Target, the ferrous iron transporter FeoA-like domain-containing protein from Sutterellaceae: MSETFTLDKAAIGNELEVVGVHAEGAPEDWEIWLEEIGFTAGEPCVVLQKAALGGDPIAVRIGVSTFALRLVEARCIEVRRRD

Starting antibody Fv: VH: DVQLQESGPSLVKPSQTLSLTCSVTGDSVTSNRKSWIRKFPGNRLEYMGFVRSSGSAYYNPSLKSRISITRDTSKNQYYLDLNSVTTEDTATYYCANRGGSYWGQGTLVTVSA VL: DIVLTQSPATLSVTPGNSVSLSCRASQSILHKLHWYQQKSHESPRLLIKYALLRESGIPSRFSGSGSGTDFTLSINSVETEDFGMYFCQQLESDPHTFGGGTKLEIK

In silico complex, binder last:
Amino acid sequence: MSETFTLDKAAIGNELEVVGVHAEGAPEDWEIWLEEIGFTAGEPCVVLQKAALGGDPIAVRIGVSTFALRLVEARCIEVRRRD
Amino acid sequence: DVQLQESGPSLVKPSQTLSLTCSVTGDSVTSNRKSWIRKFPGNRLEYMGFVRSSGSAYYNPSLKSRISITRDTSKNQYYLDLNSVTTEDTATYYCANRGGSYWGQGTLVTVSA
Amino acid sequence: DIVLTQSPATLSVTPGNSVSLSCRASQSILHKLHWYQQKSHESPRLLIKYALLRESGIPSRFSGSGSGTDFTLSINSVETEDFGMYFCQQLESDPHTFGGGTKLEIK
Repeated sequence: MSETFTLDKAAIGNELEVVGVHAEGAPEDWEIWLEEIGFTAGEPCVVLQKAALGGDPIAVRIGVSTFALRLVEARCIEVRRRD
Repeated sequence: DVQLQESGPSLVKPSQTLSLTCSVTGDSVTSNRKSWIRKFPGNRLEYMGFVRSSGSAYYNPSLKSRISITRDTSKNQYYLDLNSVTTEDTATYYCANRGGSYWGQGTLVTVSA
Repeated sequence: DIVLTQSPATLSVTPGNSVSLSCRASQSILHKLHWYQQKSHESPRLLIKYALLRESGIPSRFSGSGSGTDFTLSINSVETEDFGMYFCQQLESDPHTFGGGTKLEIK
């Protein structure tokens, strides 16, 4: 089975699948809104771009939409590679 | 269906405490963080604060010394207390969930001598 | 506090025409902006979540775009029930501040 990791650690262009959202130690609204924008189990996603200074925020495609996330938010999203 | 409904006095004298209740049906008062928002004459909206599922609250710094937001889980209600009001506190007061998908009807509170 | 500046303050439109309403943030809020409609004597109604996502039950003539500091609410083929106030709200940092509003009125 593919190992899971958090989205903040993903390389640009890796095809990923969402495993889940875990907002432990983060504001409880983050789990709700991350799921609302499409981070639900089984959804494909890919990091498209990282900001030049510090790599924060990142641009992520989730389903058919693209959103910018801060690394602390992306840390809440568990993913696996699809390859 | 989730419903939020404000209740309390419509007229408060300066220097008194404005106290409002939000009654929640179709949802738990402990879910989806519950907020108070007010709209001044002239259509300016101000986010006042919210109560967390834990019972702790966040207050807008502009109100911090005067505001209290609390809840009663047994009645499924949460409350706004605003101390030392002036005529500048005249507004329509809304309860709402923090994400903004559910709002009460609003209650106009006038602060007048 | 993050300041949201809405423009224009008033927008007059003939039903059937399309309009765009602007909201500009004083600093980047990424996509964390909601749009609300408020008609006379009603509570605010959530239209668009997180700049881009239409709330359930909102007609498809409403759409949102933008990220960072510049955001747009578009209404294609305005209908008579669309007249009223429109507010943006940022959700990047507490307090979750609102814009000053745009009044949409019949021309």

The prefixes H: and L: mark the antibody's heavy and light chains, each numbered sequentially rather than by an antibody convention. Residues without a prefix belong to the target. Nothing was measured in the laboratory: all structures and effects on binding were computed.

The site combined an acidic helical stretch (Glu28, Asp29, Trp30, Ile32, Trp33, Glu36 and Ile37) with a strand running from Ser65 to Leu69. Nearby lay the loop residues Pro57 and Arg70 and the helical Glu73. In the starting model, the heavy chain met Glu28 and Asp29, while the light chain covered the nonpolar side chains and the strand and formed salt bridges to Glu36, Arg70 and Glu73. In each round, a script made one mutation in the parent sequence, meaning the best design up to that point.

## Round 1: L:H31V

L:H31V, in CDR-L1, was predicted to be severely damaging. L:His31 had rested against Phe67 and Ala68 and formed a hydrogen bond to the Ala68 backbone. With valine, the complex could not be modelled reliably. A short hydrocarbon side chain cannot hydrogen-bond to a strand, which may explain why the mutation failed to displace the parent.

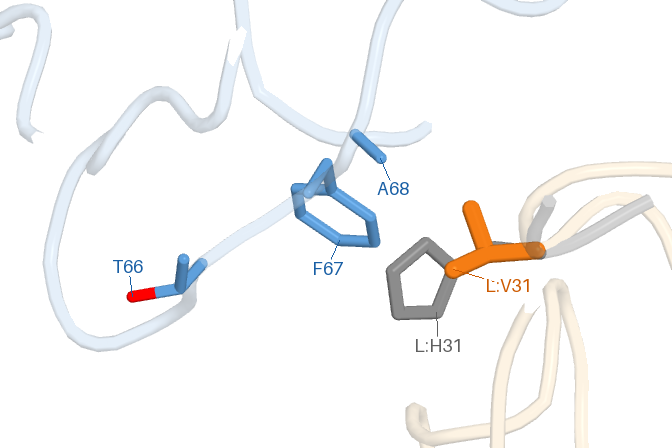
L:H31V beside Thr66, Phe67 and Ala68, with the old side chain in gray, the new one in orange and target residues in blue. These views use one predicted model apiece and draw its polar contacts as dashes; the description keeps to bonds found in a majority of the models.

## Round 2: L:E92D

Computed binding went up with L:E92D in CDR-L3, and this variant became the parent sequence. Like the glutamate before it, L:Asp92 formed a salt bridge with Arg70 while lying near the negative Glu73. The unchanged contacts did not explain the gain, although a side chain shorter by one methylene may have held the ion pair with less loss of flexibility.

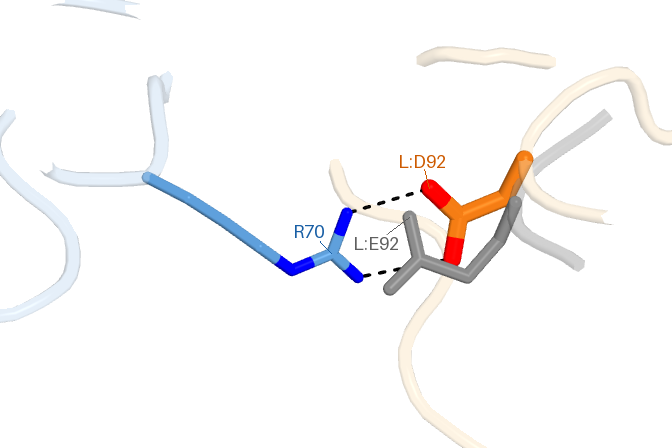
L:E92D shown with the target's Arg70.

## Round 3: L:I29V

L:I29V was predicted to be tolerated, with no clear gain, so the parent was retained. Neither isoleucine nor valine made a persistent contact with the target from this CDR-L1 position. Both are branched and nonpolar, and probably supported the loop equally well.

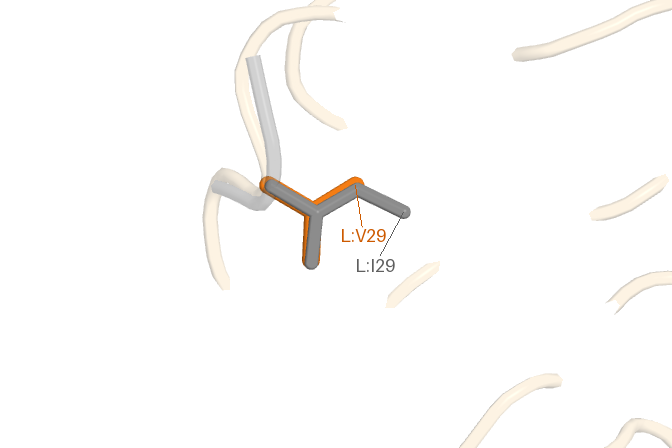
L:I29V, with no target residue near enough to be drawn.

## Round 4: H:S53D

The CDR-H2 mutation H:S53D ranked better and was carried forward. H:Ser53 had hydrogen-bonded to Glu28, whereas the aspartate only grazed it. H:Arg33 also lost its salt bridge to Glu28 and its packing against Asp29. These changes did not account for the improvement: contacts had been given up, and an acid had been placed beside another acid.

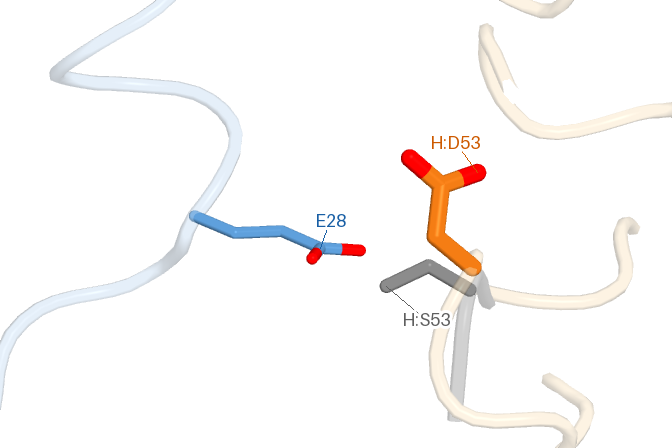
H:S53D shown with the target's Glu28.

## Round 5: L:D92T

With L:D92T, computed binding fell sharply, and the aspartate was kept. L:Asp92 had paired with Arg70, but the threonine variant gave no dependable binding geometry. Threonine is polar and similar in size, yet uncharged. The result suggested that the attraction to Arg70 was worth more than any relief from removing a negative charge near Glu73.

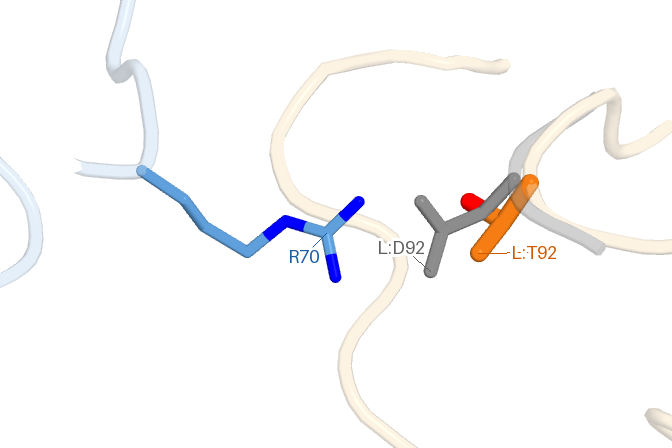
L:D92T alongside Arg70 of the target.

## Round 6: L:Y50I

L:Y50I, in CDR-L2, was far inferior by the score and was discarded. L:Tyr50 had lain against Trp33, Glu36 and Ile37 and hydrogen-bonded to Glu36. Its broad ring and terminal hydroxyl suited a helix face that was partly nonpolar and partly acidic. Isoleucine offered neither feature, and the antibody's placement became uncertain. This one substitution could not show which feature mattered more.

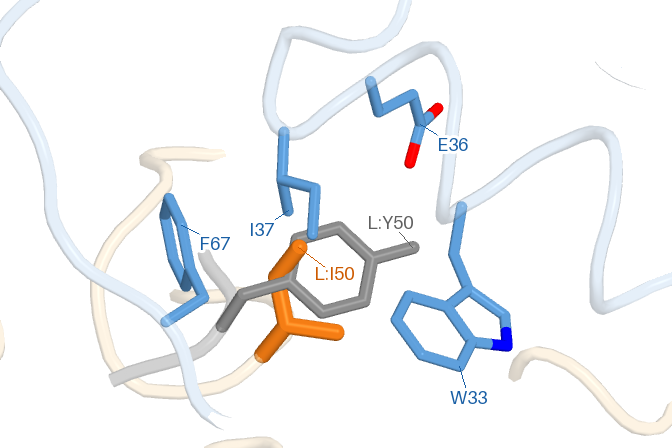
L:Y50I shown with Trp33, Glu36, Ile37 and Phe67.

## Round 7: L:L53F

The variant carrying L:L53F ranked much worse, leaving the parent unchanged. In CDR-L2, L:Leu53 had touched both Ile37 on the helix and Phe67 on the strand. Phenylalanine preserved the nonpolar character, but no trustworthy complex emerged. Its larger, rigid ring may have been a poor fit for the space that leucine filled.

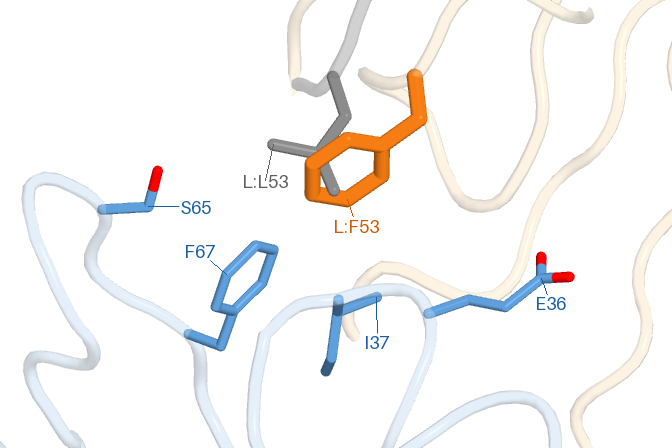
L:L53F among Glu36, Ile37, Ser65 and Phe67.

## Round 8: H:R98E

A large drop in computed binding followed H:R98E in CDR-H3, and the mutation was rejected. H:Arg98 had leaned on Asp29 and formed a salt bridge with it. Glutamate put a negative charge beside that carboxylate instead, and H:Arg33 lost contact with Ile32. Turning an attraction into a repulsion was the likely cause.

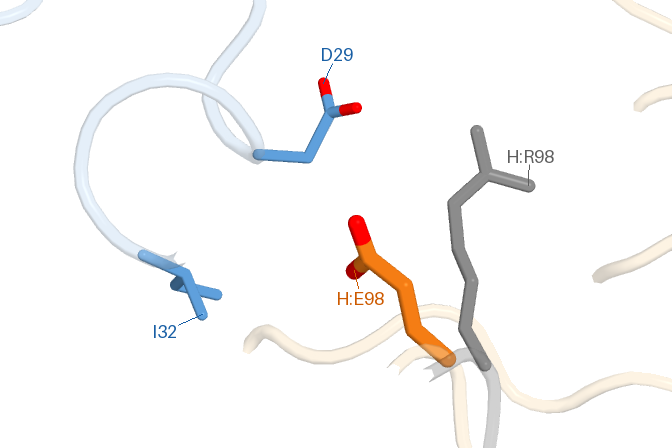
H:R98E shown with Asp29 and Ile32.

## Round 9: H:R33W

H:R33W, in CDR-H1, ranked worse and was not kept. In the parent sequence, H:Arg33 packed against Glu28 and Ile32 and formed a salt bridge with Asp29. Tryptophan lay against Glu28 and Asp29 but had no charge to complement them, and it missed Ile32. A salt bridge from the framework residue L:Lys49 to Glu36, seen at the start but absent from the parent's model, reappeared, apparently without making up the loss.

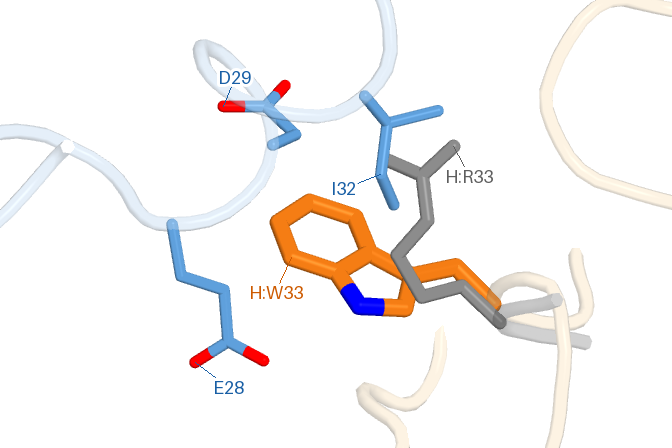
H:R33W beside Glu28, Asp29 and Ile32.

## Round 10: L:H31Q

L:H31Q was predicted to be advantageous and entered the parent sequence. Histidine had packed against Phe67 and Ala68 and hydrogen-bonded to the Ala68 backbone. Glutamine retained the Phe67 contact and bonded to the backbone of both Thr66 and Ala68, while the bridge between L:Lys49 and Glu36 returned.

A glutamine amide can donate and accept hydrogen bonds at once, which suits the alternating NH and carbonyl groups of a strand edge. Taken with the valine result, this suggested that the position rewarded polar groups able to reach the target's backbone.

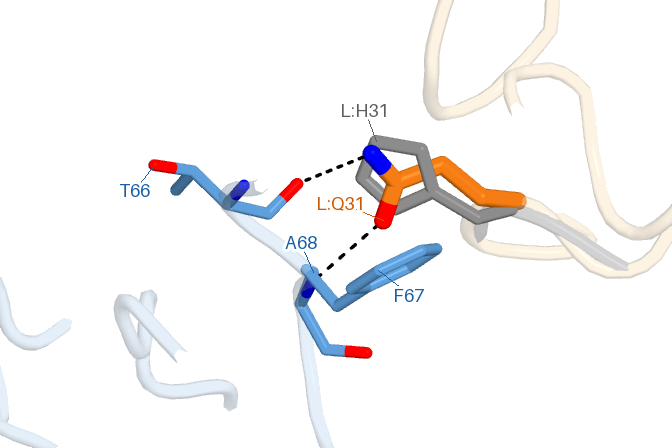
L:H31Q shown with Thr66, Phe67 and Ala68.

## Round 11: H:R33Y

Computed binding went down with H:R33Y, so the arginine stayed. Tyrosine rested on Asp29, giving up the salt bridge to it and the packing against Glu28 and Ile32. Elsewhere, H:Arg52 paired with Glu28, and L:Asp94 no longer sat close to the like charge of Asp29. Both changes looked favorable but evidently did not compensate. As with tryptophan, a neutral ring seemed a poor substitute for a long cation at this acidic patch.

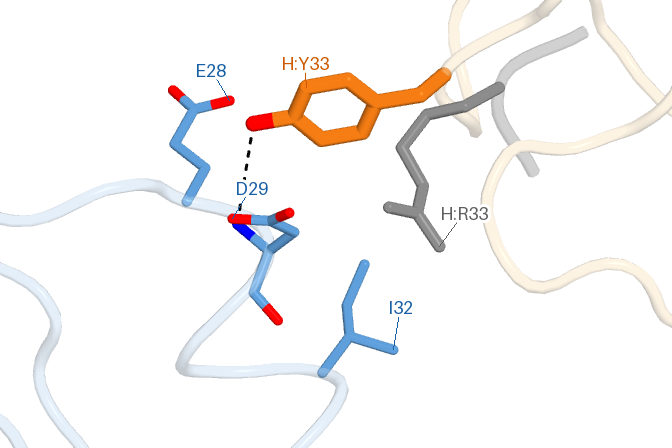
H:R33Y alongside Glu28, Asp29 and Ile32.

## Round 12: H:D53N

H:D53N ranked about level with the parent sequence and was not adopted. In the current model, H:Asp53 lay near the like-charged Glu28, while asparagine made only a glancing contact with it. Removing the charge brought no clear benefit or cost. The earlier gain over serine therefore probably did not depend on charge, and may have reflected the shape that aspartate and asparagine share.

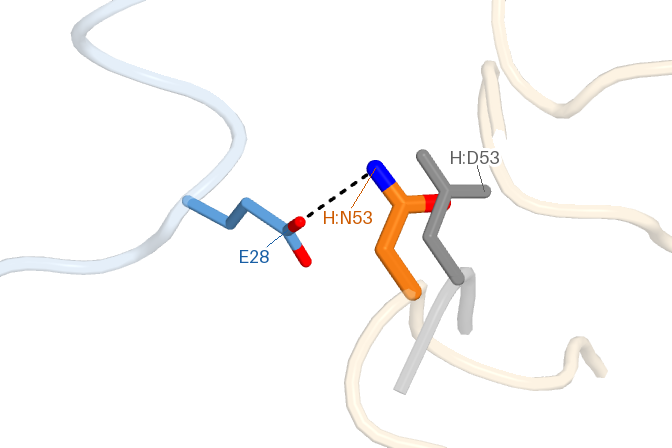
H:D53N shown with the target's Glu28.

## Round 13: L:L52V

The CDR-L2 mutation L:L52V left computed binding essentially unchanged, and the parent kept its leucine. Both side chains made contact with Phe67. A smaller aliphatic group appeared sufficient to cover this part of the aromatic ring.

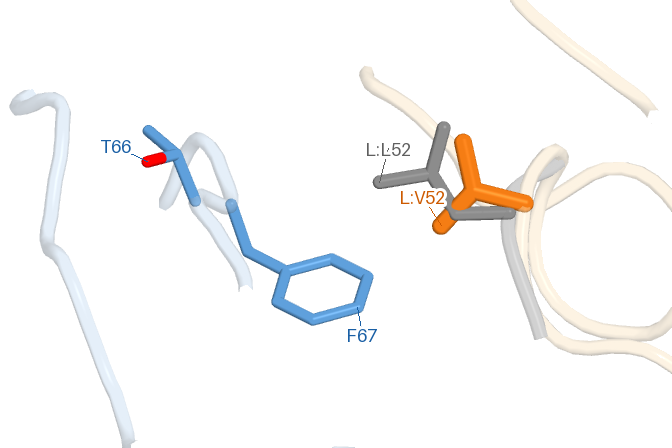
L:L52V beside Thr66 and Phe67.

## Round 14: L:L53K

L:L53K was inferior by the score and was set aside. Lysine still touched Ile37 but lost leucine's contact with Phe67, and it formed no salt bridge with the nearby Glu36. The variant did gain a backbone hydrogen bond between L:Ser28 and Arg70. Considered with the phenylalanine result, the decline suggested that this position favored a compact nonpolar side chain able to span helix and strand.

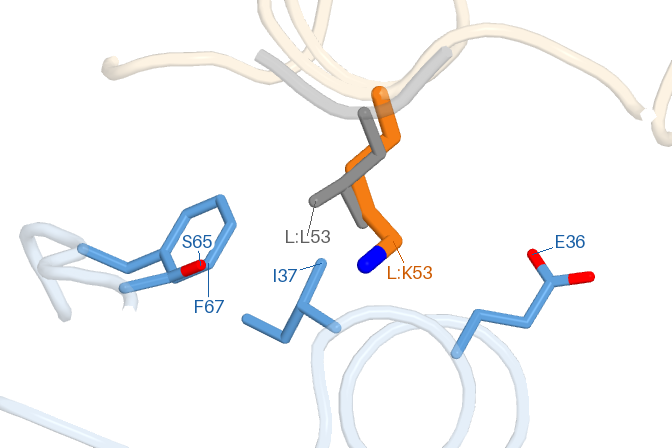
L:L53K shown with Glu36, Ile37, Ser65 and Phe67.

## Round 15: L:H96R

L:H96R, in CDR-L3, was predicted to be tolerated but offered no advantage, so the parent stood. Histidine had only brushed Asp29, whereas arginine formed a salt bridge with it. The backbone hydrogen bond between L:Ser28 and Arg70 appeared again, and H:Arg33 lost its packing against Ile32. Since Asp29 already had H:Arg33 and H:Arg98 as partners, a further cation may have had little to add.

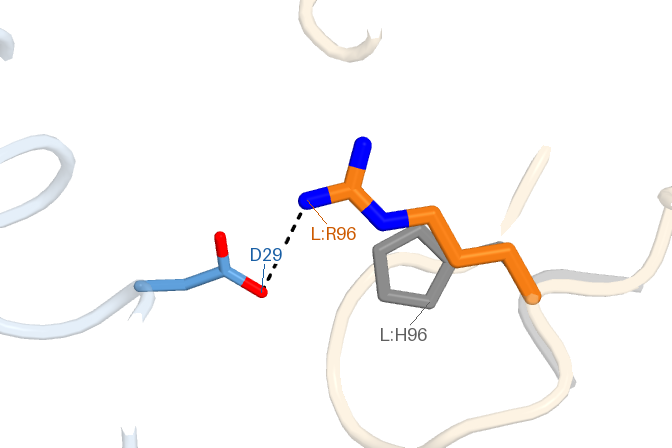
L:H96R shown with the target's Asp29.

## Round 16: L:D92H

Computed binding dropped steeply with L:D92H, which was rejected. The parent's aspartate had been paired with Arg70, and with histidine the model found no convincing arrangement of the complex. Histidine is bulkier and mostly uncharged at neutral pH, so it was probably no better able than threonine to replace the carboxylate.

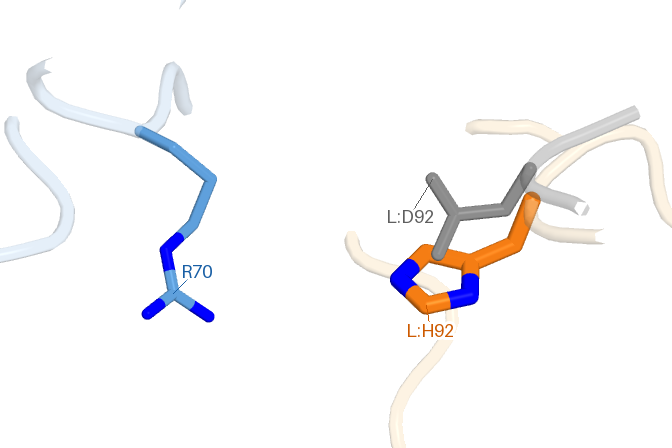
L:D92H beside the target's Arg70.

## Round 17: L:D92V

L:D92V ranked far worse, and the aspartate was again retained. Valine made no lasting contact with the target, so the salt bridge to Arg70 was gone. The effects spread: L:Leu30 lost its packing against Ala68 and Leu69, and H:Arg33 its packing against Glu28, although H:Arg52 gained a salt bridge to Glu28. The ion pair at position 92 may thus have helped to seat the neighboring CDR-L1 on the strand.

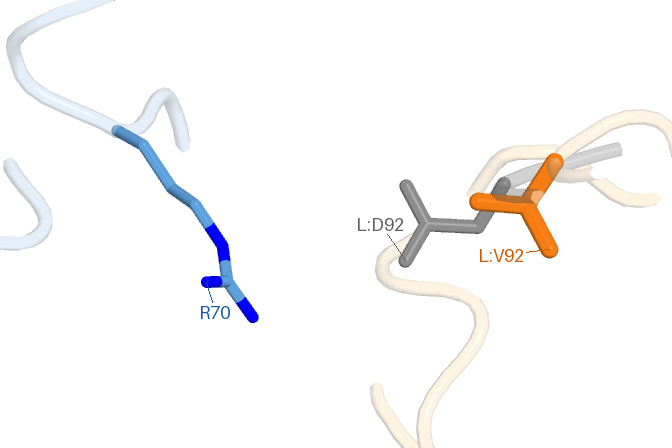
L:D92V shown with Arg70 of the target.

## The resulting design

The best design overall was the parent sequence established in round 10: VH: DVQLQESGPSLVKPSQTLSLTCSVTGDSVTSNRKSWIRKFPGNRLEYMGFVRDSGSAYYNPSLKSRISITRDTSKNQYYLDLNSVTTEDTATYYCANRGGSYWGQGTLVTVSA VL: DIVLTQSPATLSVTPGNSVSLSCRASQSILQKLHWYQQKSHESPRLLIKYALLRESGIPSRFSGSGSGTDFTLSINSVETEDFGMYFCQQLDSDPHTFGGGTKLEIK

It carried L:E92D, H:S53D and L:H31Q. It ranked far better than the starting antibody, and its interface was predicted with confidence.

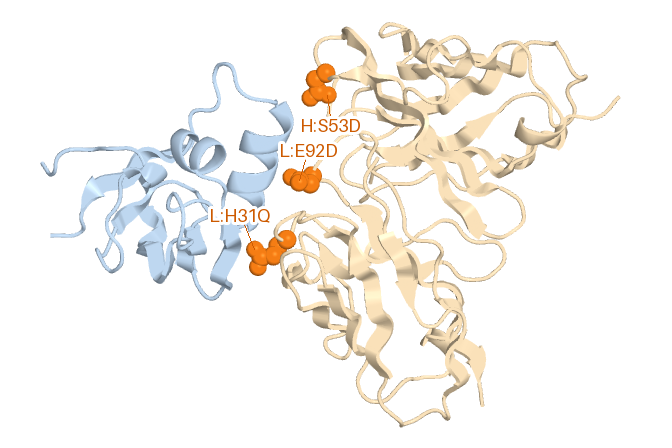
The whole final complex, with the target in pale blue, the antibody in pale orange and the side chains that differ from the start as orange spheres.

## What the predictions favored

The predictions favored complementary charges at Arg70 and Asp29. Opposite Arg70, position L:92 called for a carboxylate, preferably aspartate, despite the proximity of Glu73. Opposite Asp29, arginine was preferred at both H:33 and H:98.

Between these charged regions, the predictions favored glutamine at L:31 to hydrogen-bond with the Thr66 and Ala68 backbone, tyrosine at L:50 against Trp33, Glu36 and Ile37, and leucine at L:53 across Ile37 and Phe67. The final model also used L:Leu30 against Pro57 and the stretch from Ala68 to Arg70, L:Lys32 against Trp33 and Glu73, and L:Lys49 against Glu36, though these positions were never varied. There was some latitude elsewhere: aspartate or asparagine served at H:53, valine was tolerated at L:29 and L:52, and arginine was tolerated at L:96.

On the computed evidence, the changes to avoid were uncharged residues at L:92, an acid at H:98, aromatic rings at H:33, phenylalanine or lysine at L:53, and branched hydrocarbon side chains in place of the hydrogen-bonding residues at L:31 and L:50.